The target was the cadherin domain of human protocadherin gamma-A1, with this sequence: TQAQYHINVPENVPLGTQLLMVNATDPDEGANGEVTYSFHNVDHRVAQIFRLDSYTGEISNKEPLDFEEYKMYSMEVQAQDGAGLMAKVKVLIKVLDVNDNAPEV

The starting binder was this nanobody, numbered sequentially along its chain: QVQLVESGGGLVQPGGSLRLSCAASGSSFSVHSEGWYRQAPGEQRESVASMFNYKHIRYADSVKGRFTISRDNAKNTVALQMNSLKPEDTAVYYCHAIILEDGIKNFYWGQGTQVTVSS

Computed backbone of the complex, before any changes:
């Protein structure tokens, strides 16, 4: 069974907002140490907008989110341990429109 | 619907301490992330302290050793103890949380509380 992350994010979050921390750690990996995270099969636009910390699994935005550009981003994060074992998680980021009641901002 | 309400801000002298508190209304205890951001005039909002999955704590380098994030599960609150305050800590401080609701994580901000460290 593959882990999935679904998060709703307001489009007006600041640059560098910590959106979520994925965890695809192999439960039996204690002997081999660290896990490295990377994007797998991501669209070019996803790679421009989101940063993935290869050490911690944290995803943050490095560009503004824009509901008018995309309502939703889908990506796959791959974790690989020192033994070469791989796990994948799917991440769905839904962008929420916040223009409705933000007067004079 | 979850609402976050900050308290504990105010005016303090350099070297002083403040404790910020954030109460979540609603009954959710499934928190993916919680923490504190701040925004000084003319600057972008920046992360101060965060806690993922109740255990992975991160601090901005500028506050390490001075600020401590903690959680009170009985009160469903998260707090930021701020010691050795400096004028550059002056900002509006925002509580944030990412809370699991019906299988989906949702991002919440508080309204902010002003912290002013007078020189």
């Amino acid at each position: 069974t593959q882990a999935q992350y679904h998060i709703n994010v307001p489009e007006n979050v600041p640059l560098g907002t910590q959106l979520l921390m994925v965890n695809a750690t192999d439960p039996d990996e204690g002997a081999n140490g660290e896990v490295t995270y990377s994007f797998h099969n991501v669209d070019h636009r996803v790679a421009q907008i989101f940063r993935l910390d290869s050490y911690t699994g944290e995803i943050s935005n490095k560009e503004p989110l824009d509901f008018e550009e995309y309502k939703m981003y889908s990506m796959e994060v791959q974790a690989q341990d020192g033994a070469g074992l791989m796990a994948k998680v799917k991440v769905l980021i839904k962008v929420l429109d916040v223009n409705d009641n933000a007067p004079e901002v | 619907q979850v609402q976050l309400v900050e308290s504990g801000g105010g005016l303090v002298q350099p070297g002083g301490s403040l404790r910020l508190s954030c109460a979540a209304s609603g009954s959710s205890f499934s928190v993916h992330s919680e923490g504190w951001y701040r925004q000084a005039p003319g600057e972008q909002r920046e992360s101060v302290a965060s806690m993922f999955n109740y255990k992975h704590i991160r601090y901005a380098d500028s506050v390490k050793g001075r600020f401590t994030i903690s959680r009170d599960n009985a009160k469903n609150t998260v707090a930021l103890q701020m010691n050795s305050l400096k004028p550059e800590d002056t900002a509006v401080y925002y509580c944030h949380a990412i809370i699991l609701e019906d299988g989906i994580k949702n991002f919440y901000w508080g309204q902010g509380t002003q912290v002013t460290v007078s020189s």

Every structure and outcome here is a computer prediction, and none was measured.

What was modeled first was I104L, in the binder's CDR3, and it appeared to impair binding. Ile104 had rested against the target's His6, but with leucine the nanobody could not be placed reliably. The two side chains are equally large, so shape probably mattered. The starting design stayed on as the parent, the best design so far.

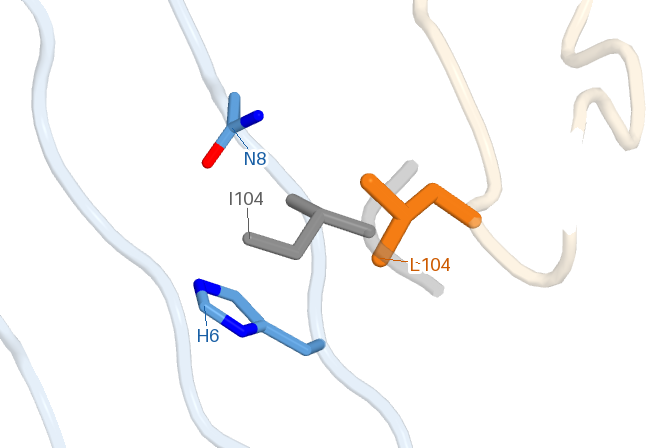
I104L is shown near target His6 and Asn8, with the old side chain gray, the new one orange and the target's residues blue. Here and below, any dashes link polar atoms that lie close in one sampled model; a bond that most other predictions lack is treated as absent in the text.

Owing to F107Q, also in CDR3, the predicted complex weakened. The binder's Phe107 had formed a backbone hydrogen bond with target Asn8 and covered target Pro10, Val13 and Thr17. The glutamine design had no dependable binding mode and was dropped. A polar amide was presumably a poor replacement for a ring on this largely nonpolar patch.

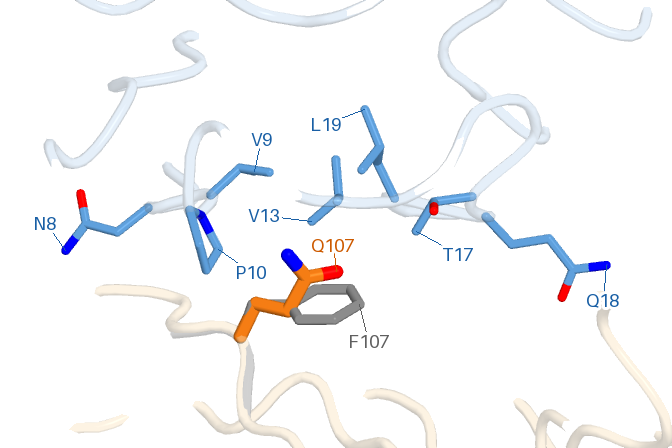
F107Q is overlaid on the parent's pose, among target Asn8, Val9, Pro10, Val13, Thr17, Gln18 and Leu19.

As for S33K, in CDR1, it improved predicted affinity. Ser33 had made no lasting contact, whereas the longer lysine hydrogen-bonded to the backbone of target Gln18. In CDR3, the binder's Lys105 also gained target Leu20, and its Phe107 gained target Ile7 and Val9. The new bond may have helped seat the whole nanobody. This design became the parent.

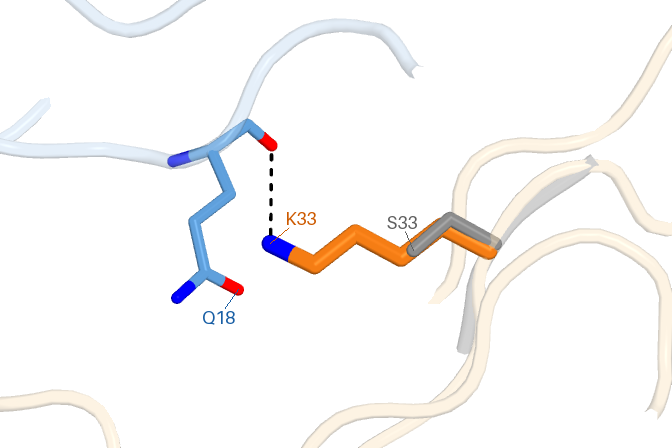
S33K appears beside the target's Gln18.

The next design modeled V31I, in CDR1, and binding appeared essentially unaffected. Neither valine nor isoleucine touched the target steadily, so the extra carbon seemed to have nothing to act on. The parent was kept.

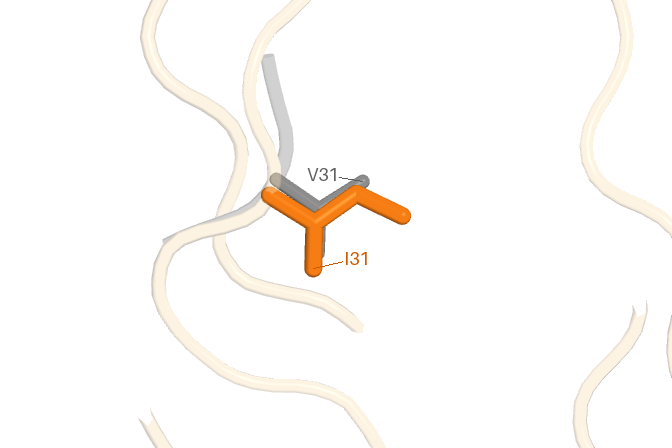
V31I is shown with no target residue near enough to draw.

With K105R, in CDR3, the computed complex strengthened. Both residues paired their backbone with that of target His6 and Asn8, as neighboring strands do in a sheet, and both lay against target Ile7. The difference was that lysine touched target Leu20, while arginine met target Tyr5. Its flat guanidinium group may have suited that aromatic ring. Arg105 was carried forward.

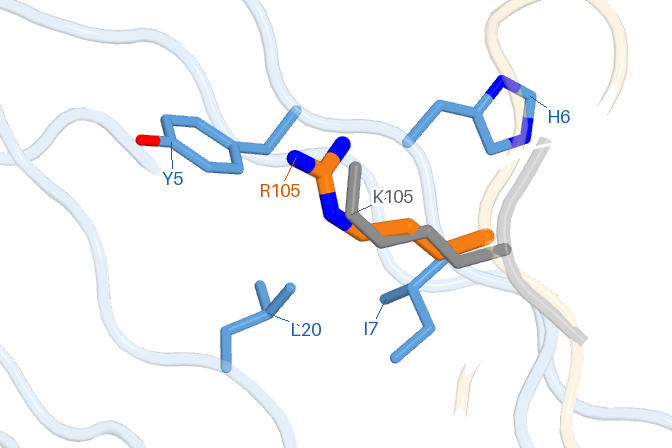
K105R is drawn with target Tyr5, His6, Ile7 and Leu20.

E34S, in CDR1, left predicted affinity about where it was. Neither glutamate nor serine engaged the target consistently. The binder's Arg58 did settle against target Gln18, but with no evident benefit, and the parent stayed as it was.

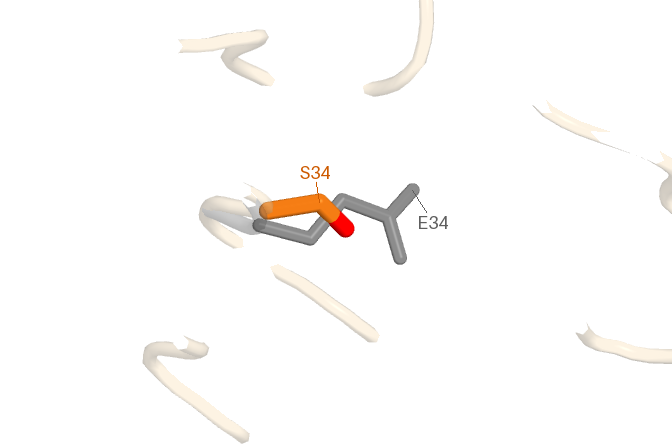
E34S appears alone, with no target residue in drawing range.

When F52E was modeled, in CDR2, it appeared to impair binding severely. The binder's Phe52 had pressed against target Gln18, Leu20 and Met21, and with glutamate no trustworthy arrangement of the complex emerged. Burying a charge against leucine and methionine is costly, which probably compounded the loss of the ring. The substitution was discarded.

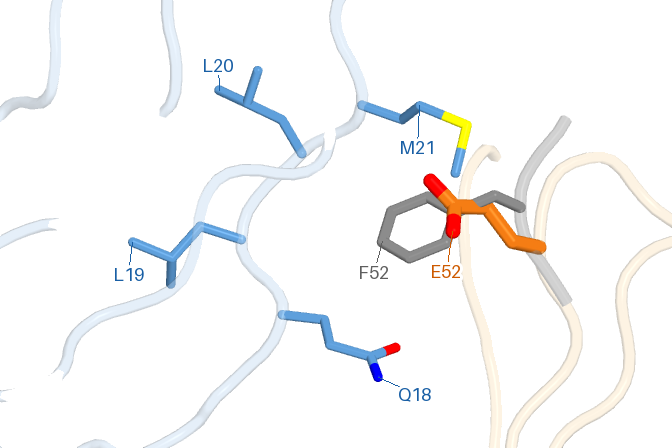
F52E is shown facing target Gln18, Leu19, Leu20 and Met21.

Owing to I98L, in CDR3, the predicted complex weakened sharply. Ile98 had spanned target Ile7 and Leu19, on two different strands, but leucine reached only Ile7. The binder's Phe107 also lost target Val13. Moving a single branch of the side chain apparently disturbed a close hydrophobic fit, and the parent kept isoleucine.

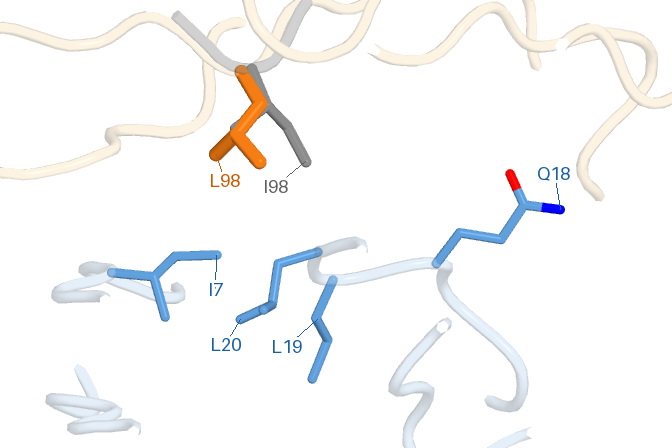
I98L appears with target Ile7, Gln18, Leu19 and Leu20.

Taken together, I98Y, I104T and R105H, all in CDR3, greatly lowered predicted affinity. In the parent, Ile98 had touched target Ile7 and Leu19, Ile104 had touched target His6, and Arg105 had run along the target from Tyr5 to Asn8. The new design could not be positioned with any certainty and was set aside. Crowding by tyrosine was one possible cause, but no single substitution could be blamed.

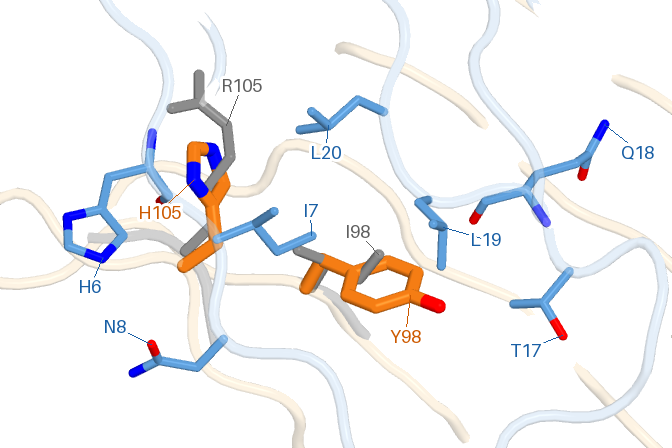
R105H and I98Y are overlaid on the parent's pose, near target His6 to Asn8 and Thr17 to Leu20.

What was modeled next was H32F, in CDR1, and it appeared to damage binding badly. The binder's His32 had leaned on target Leu20 and hydrogen-bonded to the backbone of target Met21. With phenylalanine, the binding mode became uncertain. Its ring cannot form such a bond, which suggested that this site needed a polar group as well as a flat surface. Histidine stayed.

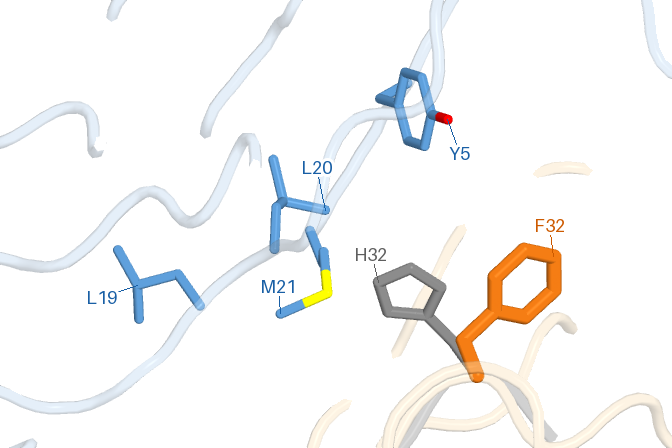
H32F is drawn beside target Tyr5, Leu19, Leu20 and Met21.

With V31I, H32Y and K33S combined in CDR1, the computed complex weakened. Ile31 made no regular contact, and Tyr32 preserved both the packing against target Leu20 and the bond to the target's Met21 backbone. Ser33 gave up the bond to the backbone of target Gln18, while the binder's framework residues Tyr37 and Arg45 picked up target Pro14. The lost bond was a plausible cause, although this design did not isolate it. The parent was unchanged.

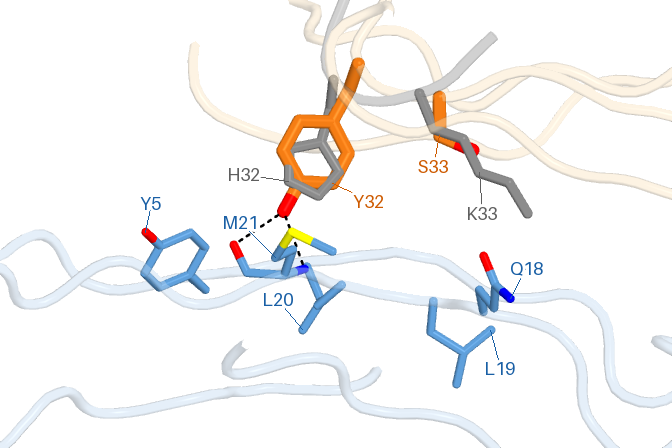
H32Y and K33S are shown with target Tyr5 and Gln18 to Met21.

As for V31I and E34S in CDR1 together with R105Y in CDR3, they improved predicted affinity. Tyr105 kept the backbone pairing with target His6 and Asn8 and covered target Tyr5, Ile7 and Leu20 at once, where arginine had missed Leu20. The binder's His32 also gained packing against target Met21. Ile31 and Ser34 still had no steady partners, and each had been neutral alone, so the broad tyrosine ring was the likeliest contributor, though it was not tested separately. All three substitutions passed into the new parent.

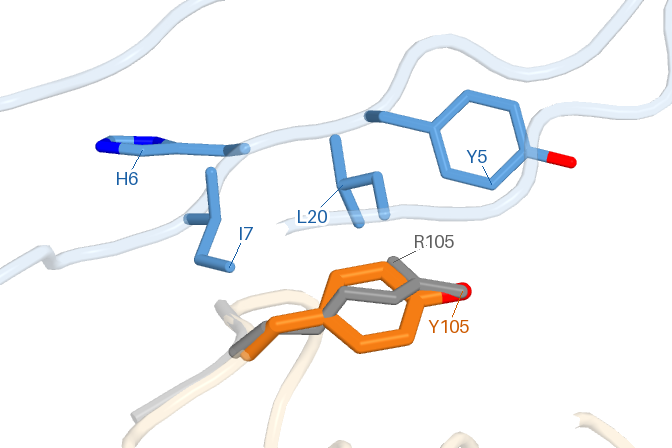
R105Y appears among target Tyr5, His6, Ile7 and Leu20.

Modeling R58K, in CDR2, appeared to leave binding much the same. Lysine kept the salt bridge that the binder's Arg58 had made with the target's Glu58, but lost the packing against target Gln18. Either positive side chain seemed to serve, and the parent retained arginine.

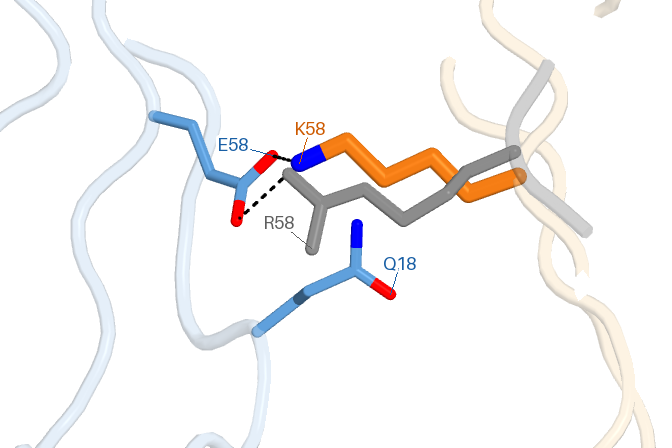
R58K is drawn with the target's Gln18 and Glu58.

Owing to F52A, in CDR2, the predicted complex became far weaker. Phe52 had covered target Gln18, Leu20, Met21 and Glu58, of which alanine reached only Met21. The binder's Lys33 traded its bond to the backbone of target Gln18 for another hydrogen bond to that residue, and its Arg45 gained target Pro14. These shifts apparently could not make up for the missing ring, and the design was dropped.

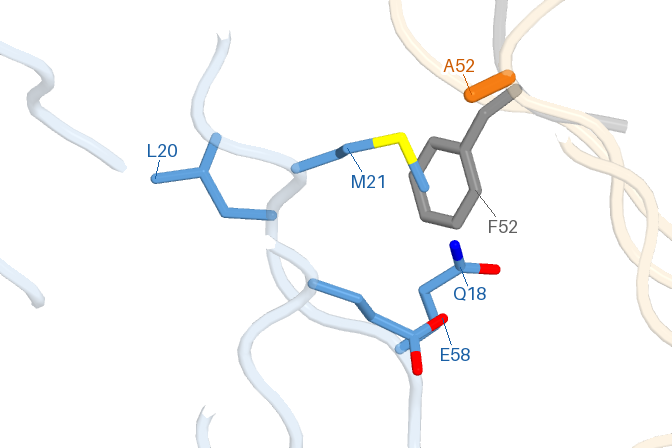
F52A is shown against target Gln18, Leu20, Met21 and Glu58.

Y105I, in CDR3, cut predicted affinity steeply. Tyr105 had combined backbone pairing with packing against target Tyr5, Ile7 and Leu20, whereas the isoleucine design found no convincing placement. Lysine, arginine and tyrosine had all been accommodated here, so reach may have counted for more than hydrophobicity alone. Tyrosine was kept.

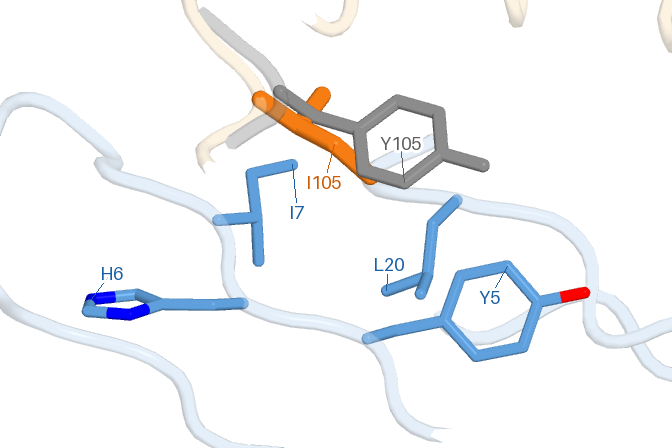
Y105I appears next to target Tyr5, His6, Ile7 and Leu20.

When S50N was modeled, in CDR2, binding appeared about unchanged. The binder's Ser50 had hydrogen-bonded to target Gln18, which asparagine only grazed, while its Phe52 gained target Leu19. Either the bond was worth little or the new packing offset its loss. The parent stayed in place.

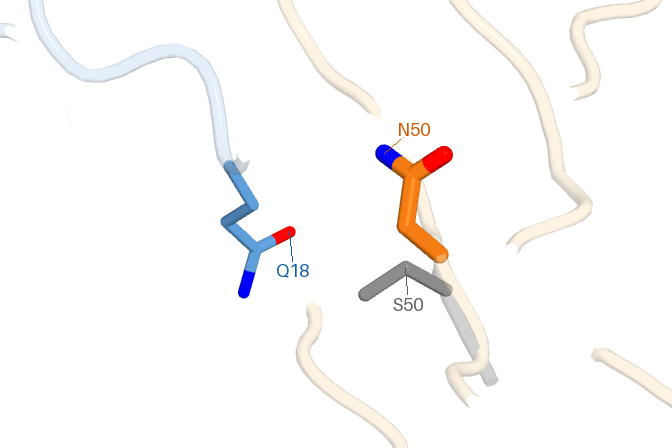
S50N is drawn beside target Gln18.

With H56I and R58L in CDR2 and Y105V in CDR3, the computed complex weakened greatly. In the parent, His56 had touched target Met21, Arg58 had met target Gln18 and Glu58, and Tyr105 had covered target Tyr5, Ile7 and Leu20. The new design gave no reliable complex and was discarded. Leucine cannot form a salt bridge, and valine resembles the isoleucine that fared poorly at 105, but the effects could not be separated.

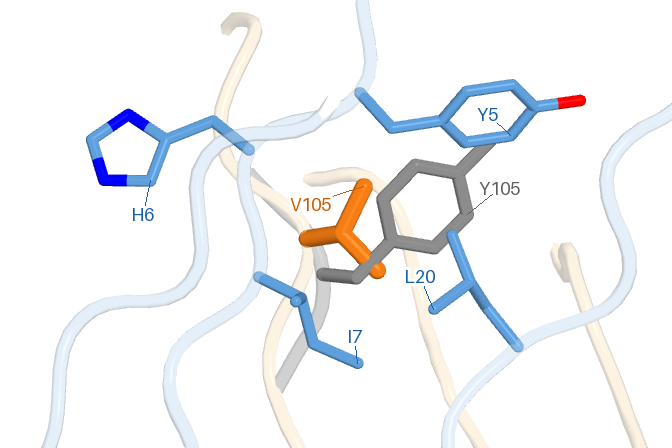
Y105V is shown with target Tyr5, His6, Ile7 and Leu20.

As for K33S on its own, in CDR1, it greatly reduced predicted affinity. Lys33 had both lain against target Gln18 and bonded to its backbone, and serine did neither. The binder's His32 also lost its packing against target Met21. This reversal supported the idea that a long hydrogen-bond donor anchored the loop, and lysine remained.

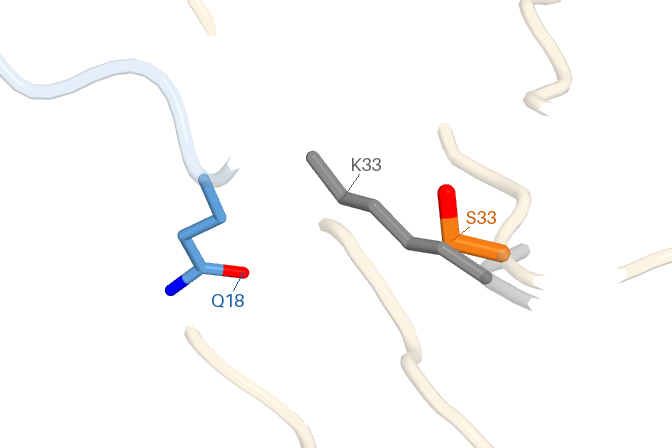
K33S appears alongside target Gln18.

What was modeled then was K33R, F52Y and I98L, one in each CDR, and together they appeared to impair binding. Arg33 kept lysine's contacts with target Gln18. Tyr52 added a hydrogen bond to target Glu58 but let go of Gln18 and Leu20, and Leu98 exchanged target Leu19 for Leu20. Elsewhere in the binder, Asn106 gained packing against target Asn8, His32 lost it against target Met21, and Phe107 lost target Val13 and Thr17. I98L was a suspect, having done harm alone, but its share here was unknown. The parent was retained.

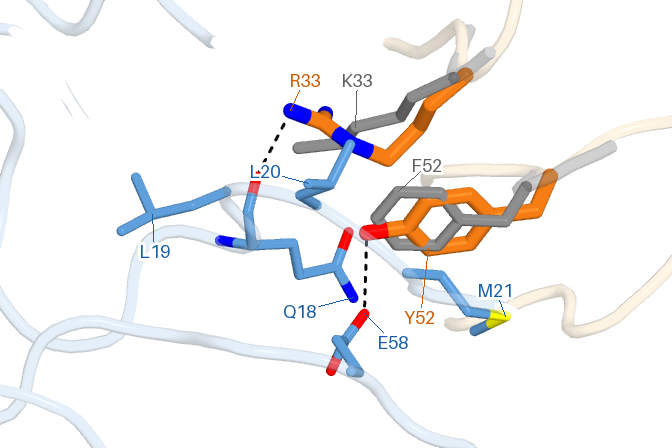
F52Y and K33R are drawn with target Gln18 to Met21 and Glu58.

The best design overall therefore carried V31I, S33K, E34S and K105Y, and it was predicted to bind far better than the starting nanobody, with a confidently modeled interface. Its sequence was: QVQLVESGGGLVQPGGSLRLSCAASGSSFSIHKSGWYRQAPGEQRESVASMFNYKHIRYADSVKGRFTISRDNAKNTVALQMNSLKPEDTAVYYCHAIILEDGIYNFYWGQGTQVTVSS

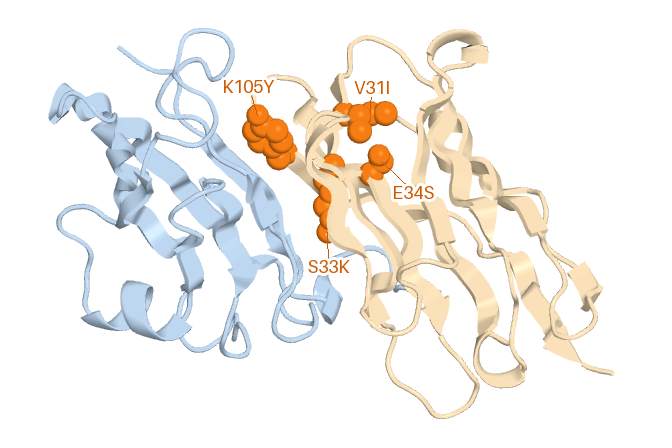
The whole final complex is shown with the target pale blue, the binder pale orange and the side chains that differ from the start as orange spheres.

The predictions favored a binder that held two stretches of this target together. Along the target strand from Tyr5 to Pro10, they favored backbone pairing by CDR3, backed by well-fitted side chains. That meant a long or broad residue at binder position 105, with tyrosine in the best design, isoleucine at 98 to bridge target Ile7 and Leu19, isoleucine at 104 against target His6, and phenylalanine at 107 over the patch around target Pro10 and Val13.

Along target Gln18 to Met21, they favored a hydrogen-bonding ring such as histidine at binder position 32, lysine at 33 to reach the target's backbone, and phenylalanine at 52. Positive side chains met the target's acids, with arginine or lysine at 58 pairing with target Glu58, and the untested Lys55 with target Asp28. Binder positions 31, 34 and 50 tolerated the substitutions tried.

The predictions disfavored replacing the ring at 52 with a small or acidic residue, or the ring at 107 with a polar amide. They also went against removing the hydrogen-bonding group at 32, shortening the side chain at 33, and putting a short, branched residue at 105. At 98 and 104, even the modest change from isoleucine to leucine was predicted to cost binding.